Side-chain replacements in a nanobody directed at a Campylobacter RelE/ParE family toxin

The target is a RelE/ParE family toxin from a type II toxin-antitoxin system of an unclassified Campylobacter, and the sequence used may represent one domain of the protein. The site combines a lysine-rich helical surface, a neighbouring hydrophobic patch, and a short strand leading into a loop. All structures and binding effects described here are computed, and none has been measured.

Target sequence: MRKITYNSRFESEILGIVEFIARRDGFARAEKLYNEIYAKIAKIPYMPFAYRLDPMANDKNTRDLIYKGFVVPFYISSDKIEILGIYKANLWSGGQNYDMP

Starting nanobody sequence: QVQLVESGGGLVQAGGSLRLSCAASGFTVSSKNMWWYRQAPGKEREWVAAIDARRGDGWYADSVKGRFTISRDNAKNTVYLQMNSLKPEDTAVYYCNVDTDDYDSDEDEYWGQGTQVTVSA

Predicted structure:
């Protein structure tokens, strides 16, 4: 199975999201979401090509994990899964509330 | 309410076959990625196989490739694990699992209660 690596952009963006949710919904809910996102990421190497193609990338190895309105783009190489970032999708998933920087 | 019920486990001799079933309710099996895990006594739970929602393609752990086949029957809302050429090392409780993205639920996944598979030498 491919090993997971985390881009520094993801690490910065997940902390920002966690901080935002902690202020709005409390620390317990933020911690739960943080743990859930990492748990879903851990499943990527089992079937990496089952995830949708990233619509913003021009390559077949960049895919998206989508979880509760969050988009986690990742890159599939021969031996690794690189987690590229995380952001809140569009308006209907509460994106305005999370996209306020 | 999401519910998963495994069945089809039992005692079988090495080299034998079993088919496990995971009957699902509360969602359509073709709409979600679904997973089989197993846990032997004193060991961590390990991934065995998965079926993707989009195409229904099967994905397998190296230890079971070529011996196990995951499939689904949409009419029965059921996922199967066909296990052939069984080995004593396959002895475990087998669990069915589904990931969720339900905004109305605090749950991120559901597990069945498991079905015991015992492979004797």
């Amino acid at each position: 199975m491919r090993k997971i690596t985390y881009n520094s952009r993801f690490e910065s963006e997940i902390l920002g999201i966690v901080e935002f949710i902690a202020r709005r919904d409390g620390f317990a809910r933020a911690e739960k979401l943080y743990n859930e996102i990492y748990a879903k990421i851990a499943k990527i190497p089992y079937m990496p090509f089952a995830y949708r193609l990233d619509p913003m990338a021009n390559d077949k190895n960049t895919r998206d994990l989508i979880y509760k309105g969050f988009v986690v783009p990742f890159y599939i190489s021969s031996d690794k899964i690189e987690i590229l970032g995380i952001y809140k999708a569009n308006l209907w998933s509460g994106g305005q509330n999370y996209d306020m920087p | 309410q999401v519910q998963l019920v495994e069945s089809g486990g039992g005692l079988v001799q090495a080299g034998g076959s079993l088919r496990l079933s995971c009957a699902a309710s509360g969602f359509t099996v073709s709409s979600k990625n679904m997973w089989w895990y197993r846990q032997a006594p004193g060991k961590e739970r390990e991934w065995v196989a998965a079926i993707d929602a989009r195409r229904g393609d099967g994905w397998y752990a190296d230890s079971v490739k070529g011996r196990f086949t995951i499939s689904r029957d949409n009419a029965k809302n059921t996922v199967y694990l066909q296990m052939n050429s069984l080995k004593p090392e396959d002895t475990a409780v087998y669990y069915c699992n589904v990931d969720t993205d339900d905004y109305d639920s605090d749950e991120d996944e559901y597990w069945g209660q498991g079905t015991q598979v015992t492979v004797s030498a």

Residues are numbered sequentially along each chain, without an antibody numbering scheme. In the starting model, the binder's CDR1, CDR2 and framework residue Trp47 meet the patch formed by target Tyr46, Met47, Phe49 and Ala50. Its acidic CDR3 lies against target Lys32, Glu36, Lys40 and Lys43 and the segment from Tyr67 to Gly69. Every replacement is made in the binder and judged against the working design, the best obtained up to that point, which is initially the starting nanobody.

The variant combining N33I, D52E, A53S and E109D is predicted to bind the target less well. In the working design, Asn33 rests on target Met47, Asp52 rests on target Ala50, and Glu109 forms a salt bridge with target Lys43, while Ala53 has no steady contact. Both acidic replacements preserve charge but alter reach. The variant cannot be placed reliably on the target, so its contacts are unknown and no single change can be blamed.

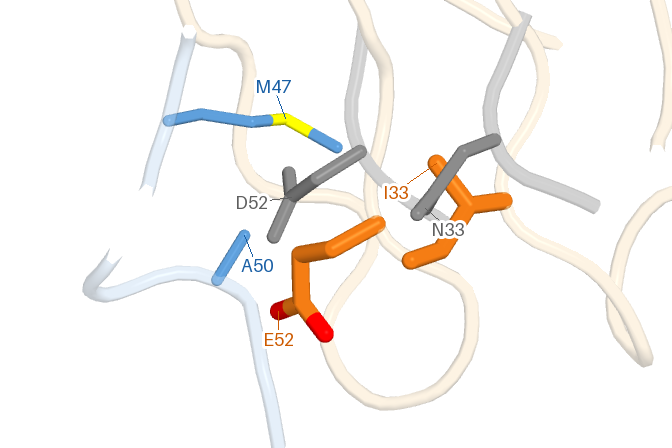
N33I and D52E near target Met47 and Ala50, with old side chains in gray, new ones in orange and target residues in blue, as in all close-ups. In every panel, a dashed line is a polar contact in that particular model; the discussion ignores those that don't recur across predictions.

With W59G, D101L and D108Y, predicted recognition of the target is far poorer. Trp59 covers target Met47 and Phe49, Asp101 hydrogen-bonds to the backbone of target Lys68, and Asp108 pairs with target Lys40. The replacements remove a large ring and two carboxylates together, plausibly weakening both the hydrophobic and the polar attachments, although no dependable structure emerges to show this.

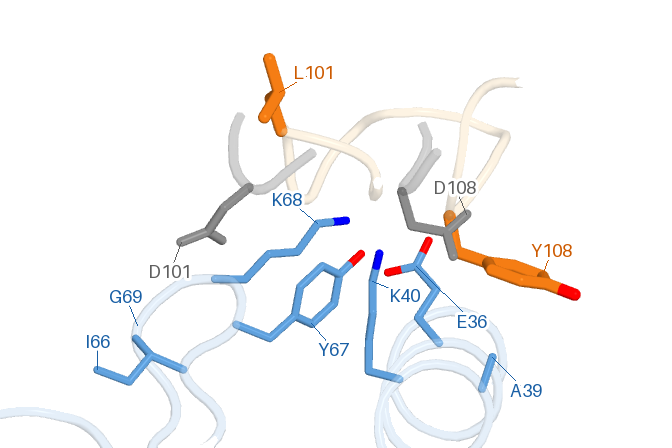
D108Y and D101L beside target Glu36, Lys40, Tyr67 and Lys68.

Applying I51A, D52V, Y103F and S105N yields a much looser binder by prediction, with an uncertain placement. Ile51 only grazes target Met47, and Asp52 contacts target Ala50. In CDR3, Tyr103 hydrogen-bonds to the backbone of target Gly69, and the backbone of Ser105 bonds to target Lys68. Phenylalanine lacks the tyrosine hydroxyl and alanine may leave a gap within the nanobody, but these possible costs cannot be separated.

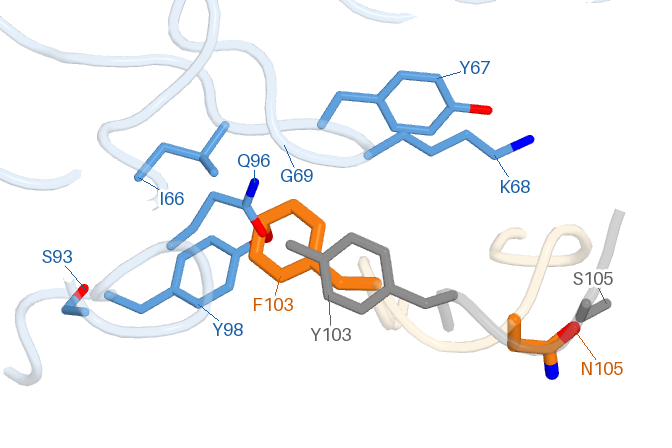
Y103F and S105N near target Tyr67, Lys68 and Gly69.

With S105A, affinity is expected to stay about the same. The hydrogen bond to target Lys68 comes from the binder's backbone and survives with alanine, which suggests that the serine hydroxyl is dispensable. Nearby Tyr103 stops packing on target Gly69 at no evident cost. The working design keeps its serine.

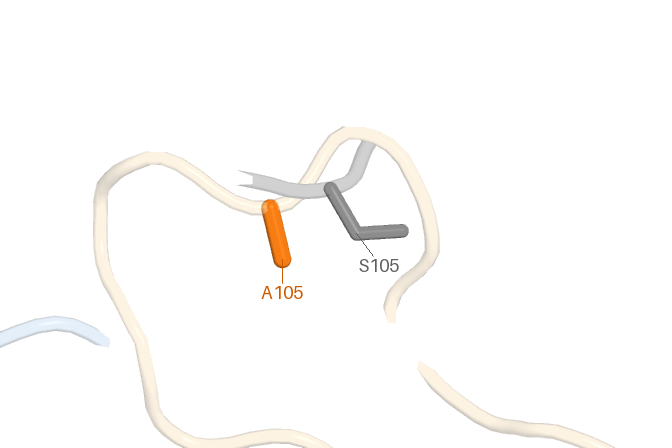
S105A, with no target residue close enough to be drawn.

The W59M variant is predicted to bind far more weakly. This time the CDR2 tryptophan that covers target Met47 and Phe49 is the only residue changed, and the complex no longer takes a well-defined arrangement. Methionine is hydrophobic but narrow and flexible, so the patch appears to need the broad, rigid surface of the indole ring.

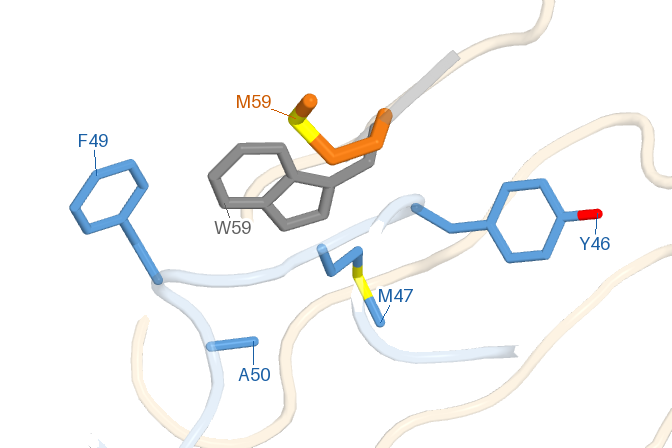
W59M facing target Tyr46, Met47, Phe49 and Ala50.

In the R54F variant, modelled recognition is essentially intact. Neither arginine nor phenylalanine at this CDR2 position touches the target steadily, which probably explains why exchanging a charge for a ring matters so little. Binder Tyr103 again loses its packing on target Gly69, and the replacement is not retained.

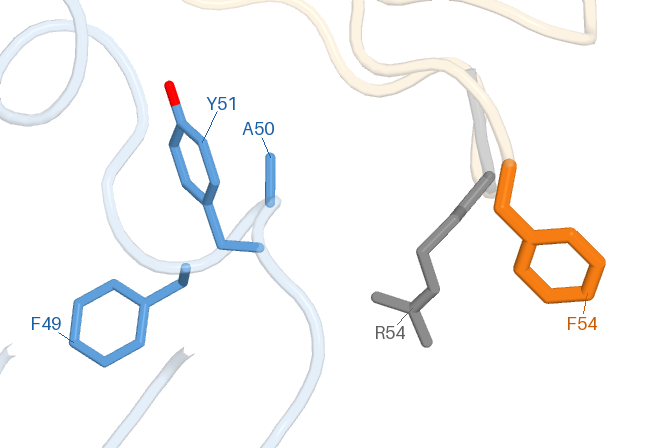
R54F in the vicinity of target Phe49, Ala50 and Tyr51.

D108N yields a looser binder in the computation. Asp108 packs against target Glu36, Lys40 and Tyr67 and forms a salt bridge with Lys40, at the price of lying near the like charge of Glu36. Asparagine has nearly the same shape without the charge, and the variant has no trustworthy placement. Attraction to the lysine-rich surface therefore seems to outweigh the local repulsion.

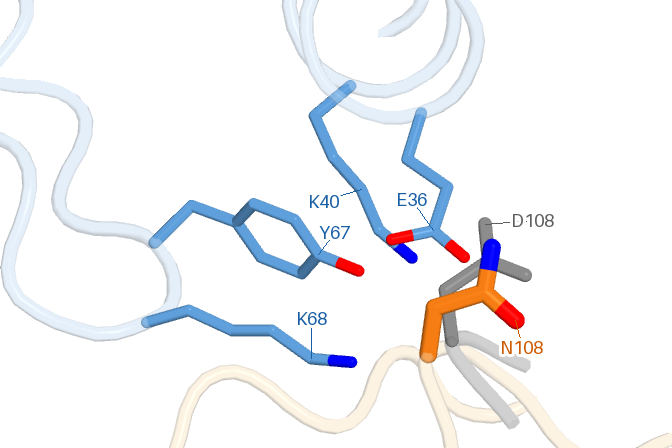
D108N among target Glu36, Lys40, Tyr67 and Lys68.

Under D99N, S105D and D108S, predicted affinity falls sharply. Asp99 forms salt bridges with both target Lys40 and Lys43, and Asp108 also pairs with Lys40. Both charges are removed, while a new one appears at position 105, whose contact with target Lys68 was through the backbone. The new contacts cannot be established, but the result suggests that the location of an acidic group matters.

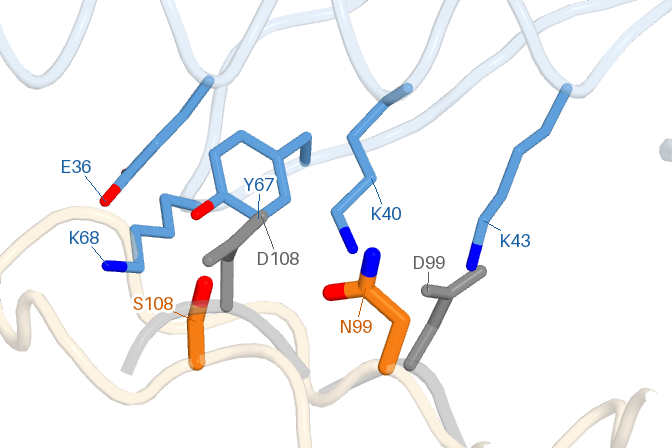
D108S and D99N laid onto the earlier design's pose, near target Glu36, Lys40 and Lys43.

The variant carrying N33I, R54G and Y103E is predicted to bind far better. Ile33 keeps the contact with target Met47 and extends to target Ala50, as suits a nonpolar side chain on this patch. Glu103 still packs on target Lys68 and bonds to the backbone of Gly69, and it adds a salt bridge to target Lys88. Gly54, like the arginine before it, has no steady contact.

Elsewhere, binder Asp99 stops packing on target Lys43, and binder Glu109 gives up its salt bridge to that lysine and now pairs with Lys40. The new contacts at positions 33 and 103 are plausible sources of the gain, although neither is tested alone. All three replacements enter the working design.

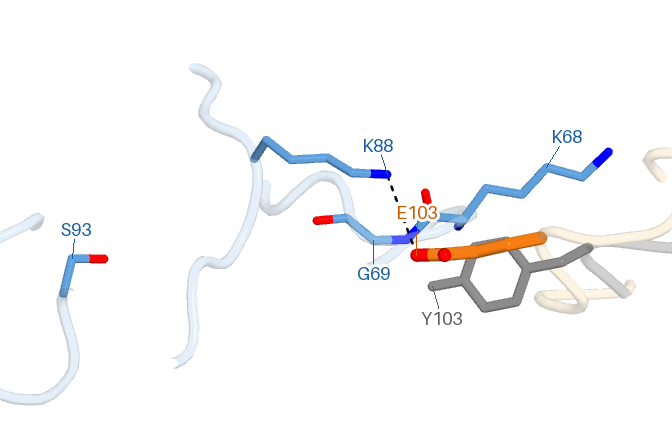
Y103E with target Lys68, Gly69 and Lys88.

With R55S, W59A and E109Y, computed recognition is much poorer. Arg55 only brushes target Ala50, but Trp59 packs on target Met47 and Ala50, and Glu109 supplies a salt bridge to target Lys40. The variant has no reliable structure on the target. Given the result with methionine, losing the tryptophan could be explanation enough, though the lost charge may contribute.

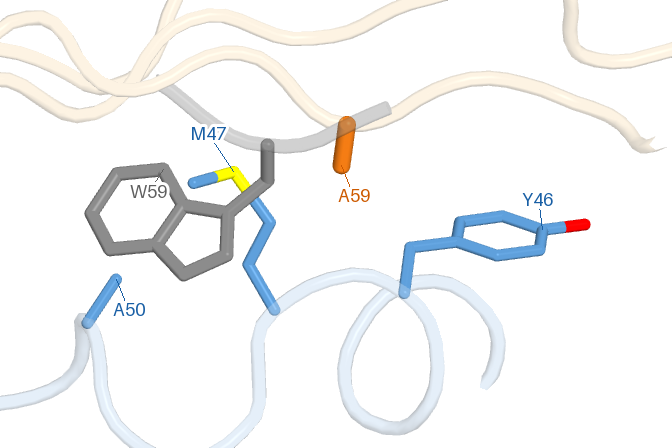
W59A opposite target Tyr46, Met47 and Ala50.

T100N yields a tighter binder by prediction and joins the working design. Thr100 lies at the margin of target Tyr67, and asparagine makes similarly faint contact with Tyr67 and Lys68, while binder Asp108 ceases to pack on target Lys40 and Tyr67. These contacts do not account for the improvement, which might instead reflect the conformation of CDR3.

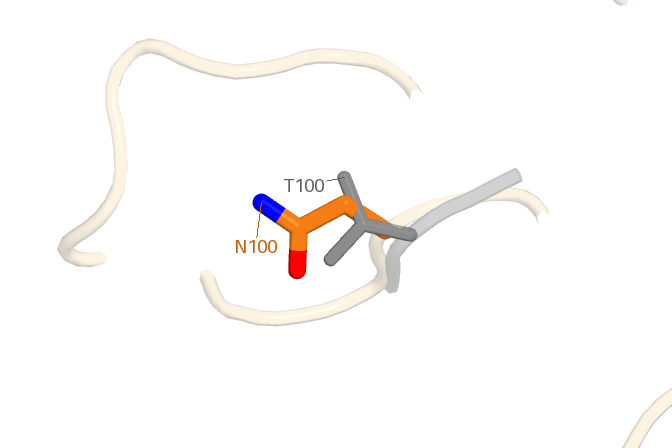
T100N, with no target residue near enough to be drawn.

With D101M, affinity is expected to decrease greatly. In the current working design, Asp101 only skirts the target segment from Ile66 to Gly69, although it bonded to the Lys68 backbone in the starting model. Methionine leaves the binding arrangement unresolved. A small, charged side chain may be needed to meet this backbone or to shape CDR3, so light contact does not guarantee that a position is free to vary.

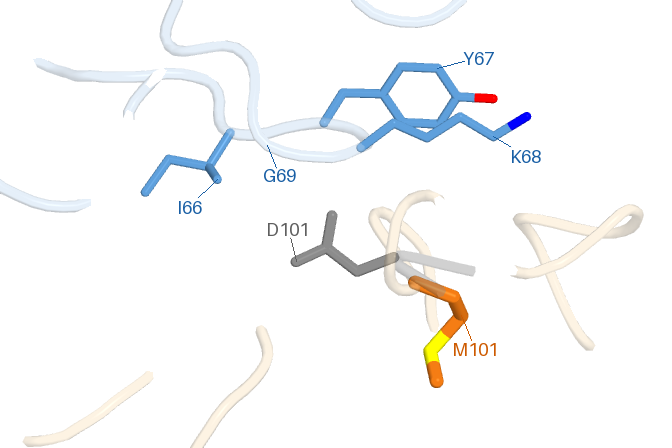
D101M alongside target Ile66, Tyr67, Lys68 and Gly69.

The K32Y, I33Y, D52E and G54R variant is predicted to bind much less well. Binder Lys32 and Gly54 have no steady contacts, whereas Ile33 now packs on target Met47, Ala50 and Tyr51, and Asp52 adjoins the same alanine. Larger side chains at positions 33 and 52 could crowd this part of the interface, but without a credible model of the complex that remains conjecture.

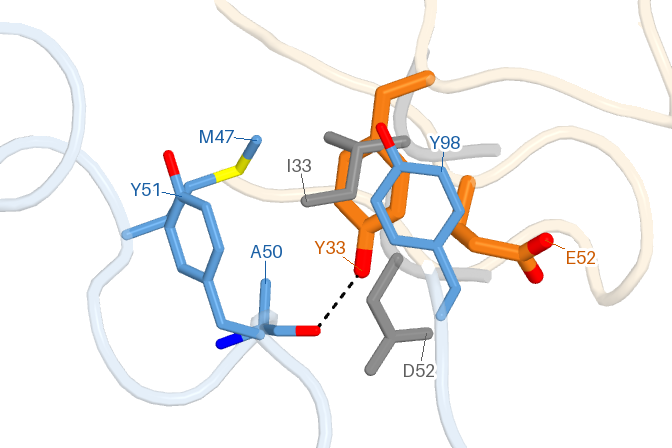
I33Y and D52E near target Met47, Ala50 and Tyr51.

With W59F, D106G, E107D and D108E, predicted recognition is far poorer, even though most contacts persist. Phe59 meets target Met47, Phe49 and Ala50 as tryptophan did, and positions 106 and 107 keep their backbone bonds to target Lys32 and Lys68, respectively. Glu108 retains the salt bridge to target Lys40, and remains near Glu36, but loses the backbone hydrogen bond to Lys40.

In addition, binder Trp35 leaves target Tyr46, and binder Arg55 approaches the like charge of target Arg63. These shifts, the smaller ring and the flexibility of glycine may all contribute, but the contacts only partly explain so large a loss.

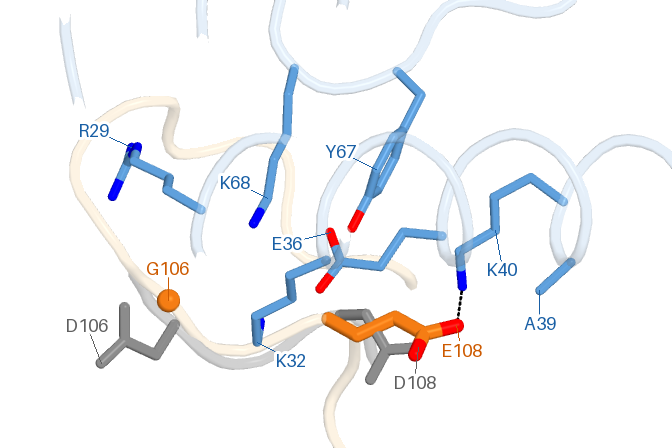
D108E and D106G near target Arg29, Lys32, Glu36 and Lys40.

Introducing I33V, D52Y and D99T yields a much looser binder as modelled, and its position on the target is unclear. Valine offers less surface than Ile33 to target Met47, Ala50 and Tyr51, and tyrosine adds bulk where Asp52 meets that alanine. Threonine cannot reproduce the salt bridges from Asp99 to target Lys40 and Lys43. Any of these could be responsible.

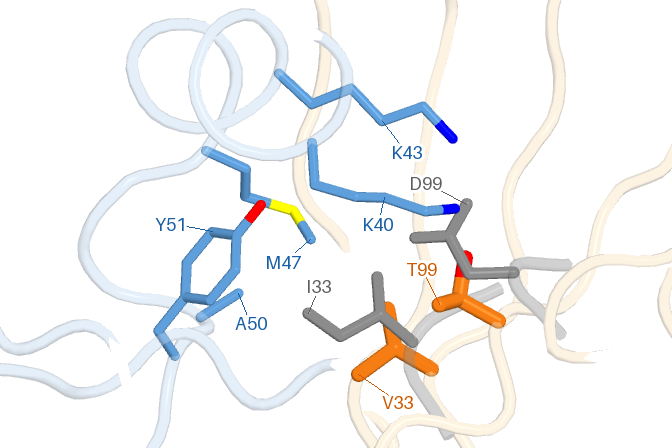
D99T and I33V with target Lys40, Lys43, Met47, Ala50 and Tyr51.

Under K32N, I33N, D52E and N100I, expected affinity drops steeply. Binder Lys32 has no steady contact to lose, but position 33 becomes polar again against target Met47, Ala50 and Tyr51, and the acid beside that alanine is lengthened. Isoleucine also displaces the favourable Asn100 at the edge of target Tyr67 and Lys68. No secure placement is found, and the effects remain entangled.

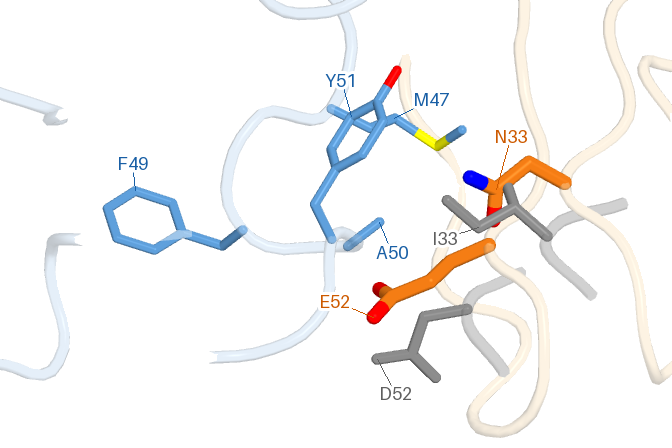
I33N and D52E beside target Met47, Phe49, Ala50 and Tyr51.

The variant with S31T, I33F, A53P and E109D is predicted to bind better. Phe33 covers target Met47, Ala50 and Tyr51, as isoleucine did, with a broader nonpolar face, and Asp109 preserves the salt bridge to target Lys40. Positions 31 and 53 remain without steady contacts, although proline may stiffen CDR2.

Binder Asp108 gains a salt bridge to target Lys32. Against this, Trp35 and Asp52 lose their packing on target Tyr46 and Ala50, respectively, and Glu107 loses its backbone bond to target Lys68. The gain belongs to the combination, and all four replacements pass into the working design.

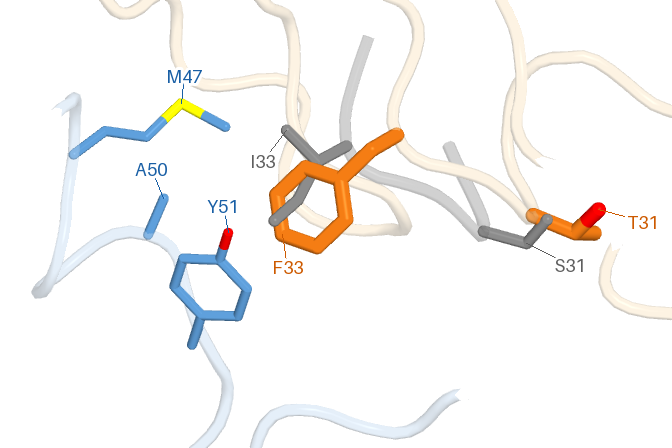
I33F and S31T near target Met47, Ala50 and Tyr51.

With D52A, W59E, N97Y and D101A, modelled recognition is far poorer and the complex is poorly defined. Asp52 and Asn97 have only marginal contact with target Ala50 and Lys43, respectively. More substantially, glutamate puts a charge where Trp59 covered target Met47, Phe49 and Ala50, and alanine cannot make the side-chain hydrogen bond available to Asp101 at the backbone of target Lys68. Both positions have already proved sensitive on their own.

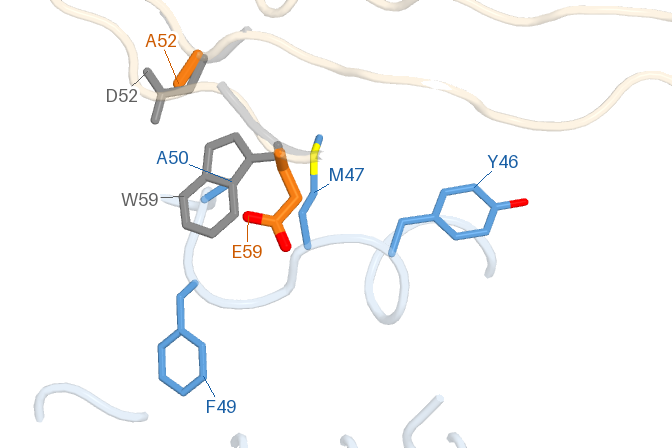
W59E and D52A laid onto the earlier design's pose, by target Tyr46, Met47, Phe49 and Ala50.

Applying D101L, D104G, E107D and D108E yields a far looser binder by prediction, again without a dependable structure. Asp104 only grazes target Arg29, and Glu107 lies at the fringe of target Lys32, Glu36 and Lys68. Asp101, however, bonds to the Lys68 backbone, and Asp108 pairs with target Lys32. Leucine at 101 is a likely contributor, in keeping with the methionine result, though the other changes may also disturb the loop.

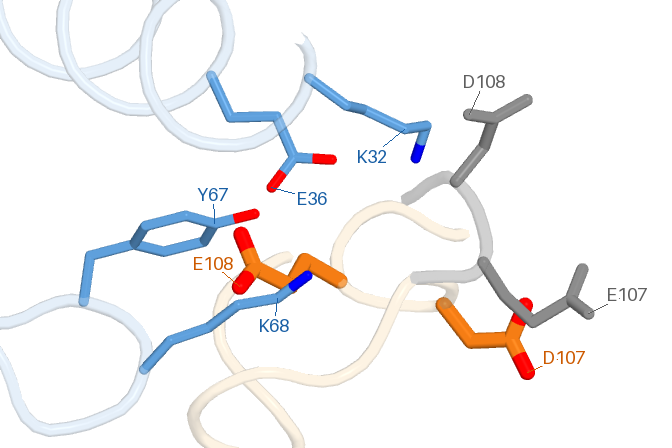
E107D and D108E laid onto the earlier design's pose, near target Lys32, Glu36, Tyr67 and Lys68.

The best design overall differs from the start by S31T, N33F, A53P, R54G, T100N, Y103E and E109D. It is predicted to bind far better than the starting nanobody, and its interface is modelled with confidence.

Final nanobody sequence: QVQLVESGGGLVQAGGSLRLSCAASGFTVSTKFMWWYRQAPGKEREWVAAIDPGRGDGWYADSVKGRFTISRDNAKNTVYLQMNSLKPEDTAVYYCNVDNDDEDSDEDDYWGQGTQVTVSA

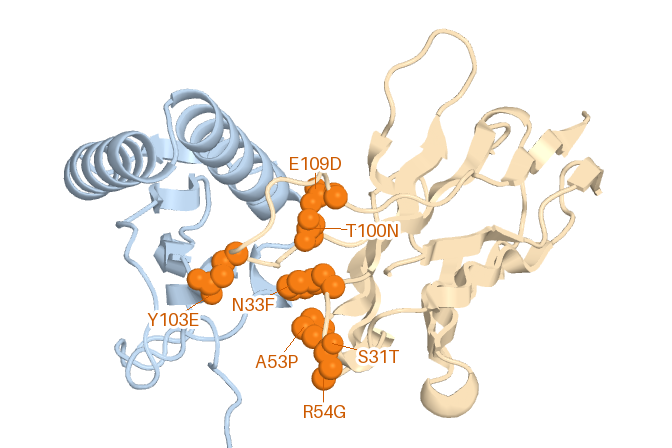
The final complex, with the target in pale blue, the binder in pale orange and side chains that differ from the start as orange spheres.

On the target's hydrophobic patch, the predictions favor broad nonpolar side chains. Binder Trp59 covers Met47, Phe49 and Ala50, and Phe33 covers Met47, Ala50 and Tyr51, with support from Trp35 on Lys43 and Met47, Trp47 on Tyr46, and the binder's own Ala50 on Met47. Isoleucine and phenylalanine at position 33 both appear in improved designs, whereas every design lacking Trp59 fares much worse.

On the basic surface, the predictions favor well-placed carboxylates in CDR3. Binder Asp99 pairs with target Lys40 and Lys43, Glu103 with Lys88, Asp108 with Lys32, and Asp109 with Lys40. Asp101 bonds to the backbone of target Lys68, with Asn100 preferred beside it, while the backbones of binder residues 103, 105 and 106 bond to target Arg29, Lys68 and Lys32, respectively. Positions 54 and 105 tolerate some variation.

The clearest changes to avoid, according to the predictions, are replacing Trp59, making position 101 hydrophobic and neutralising Asp108. Replacements of Asp52 and Asp99 also occur only in poorer designs, but always alongside other changes, so the case for keeping those two is less certain.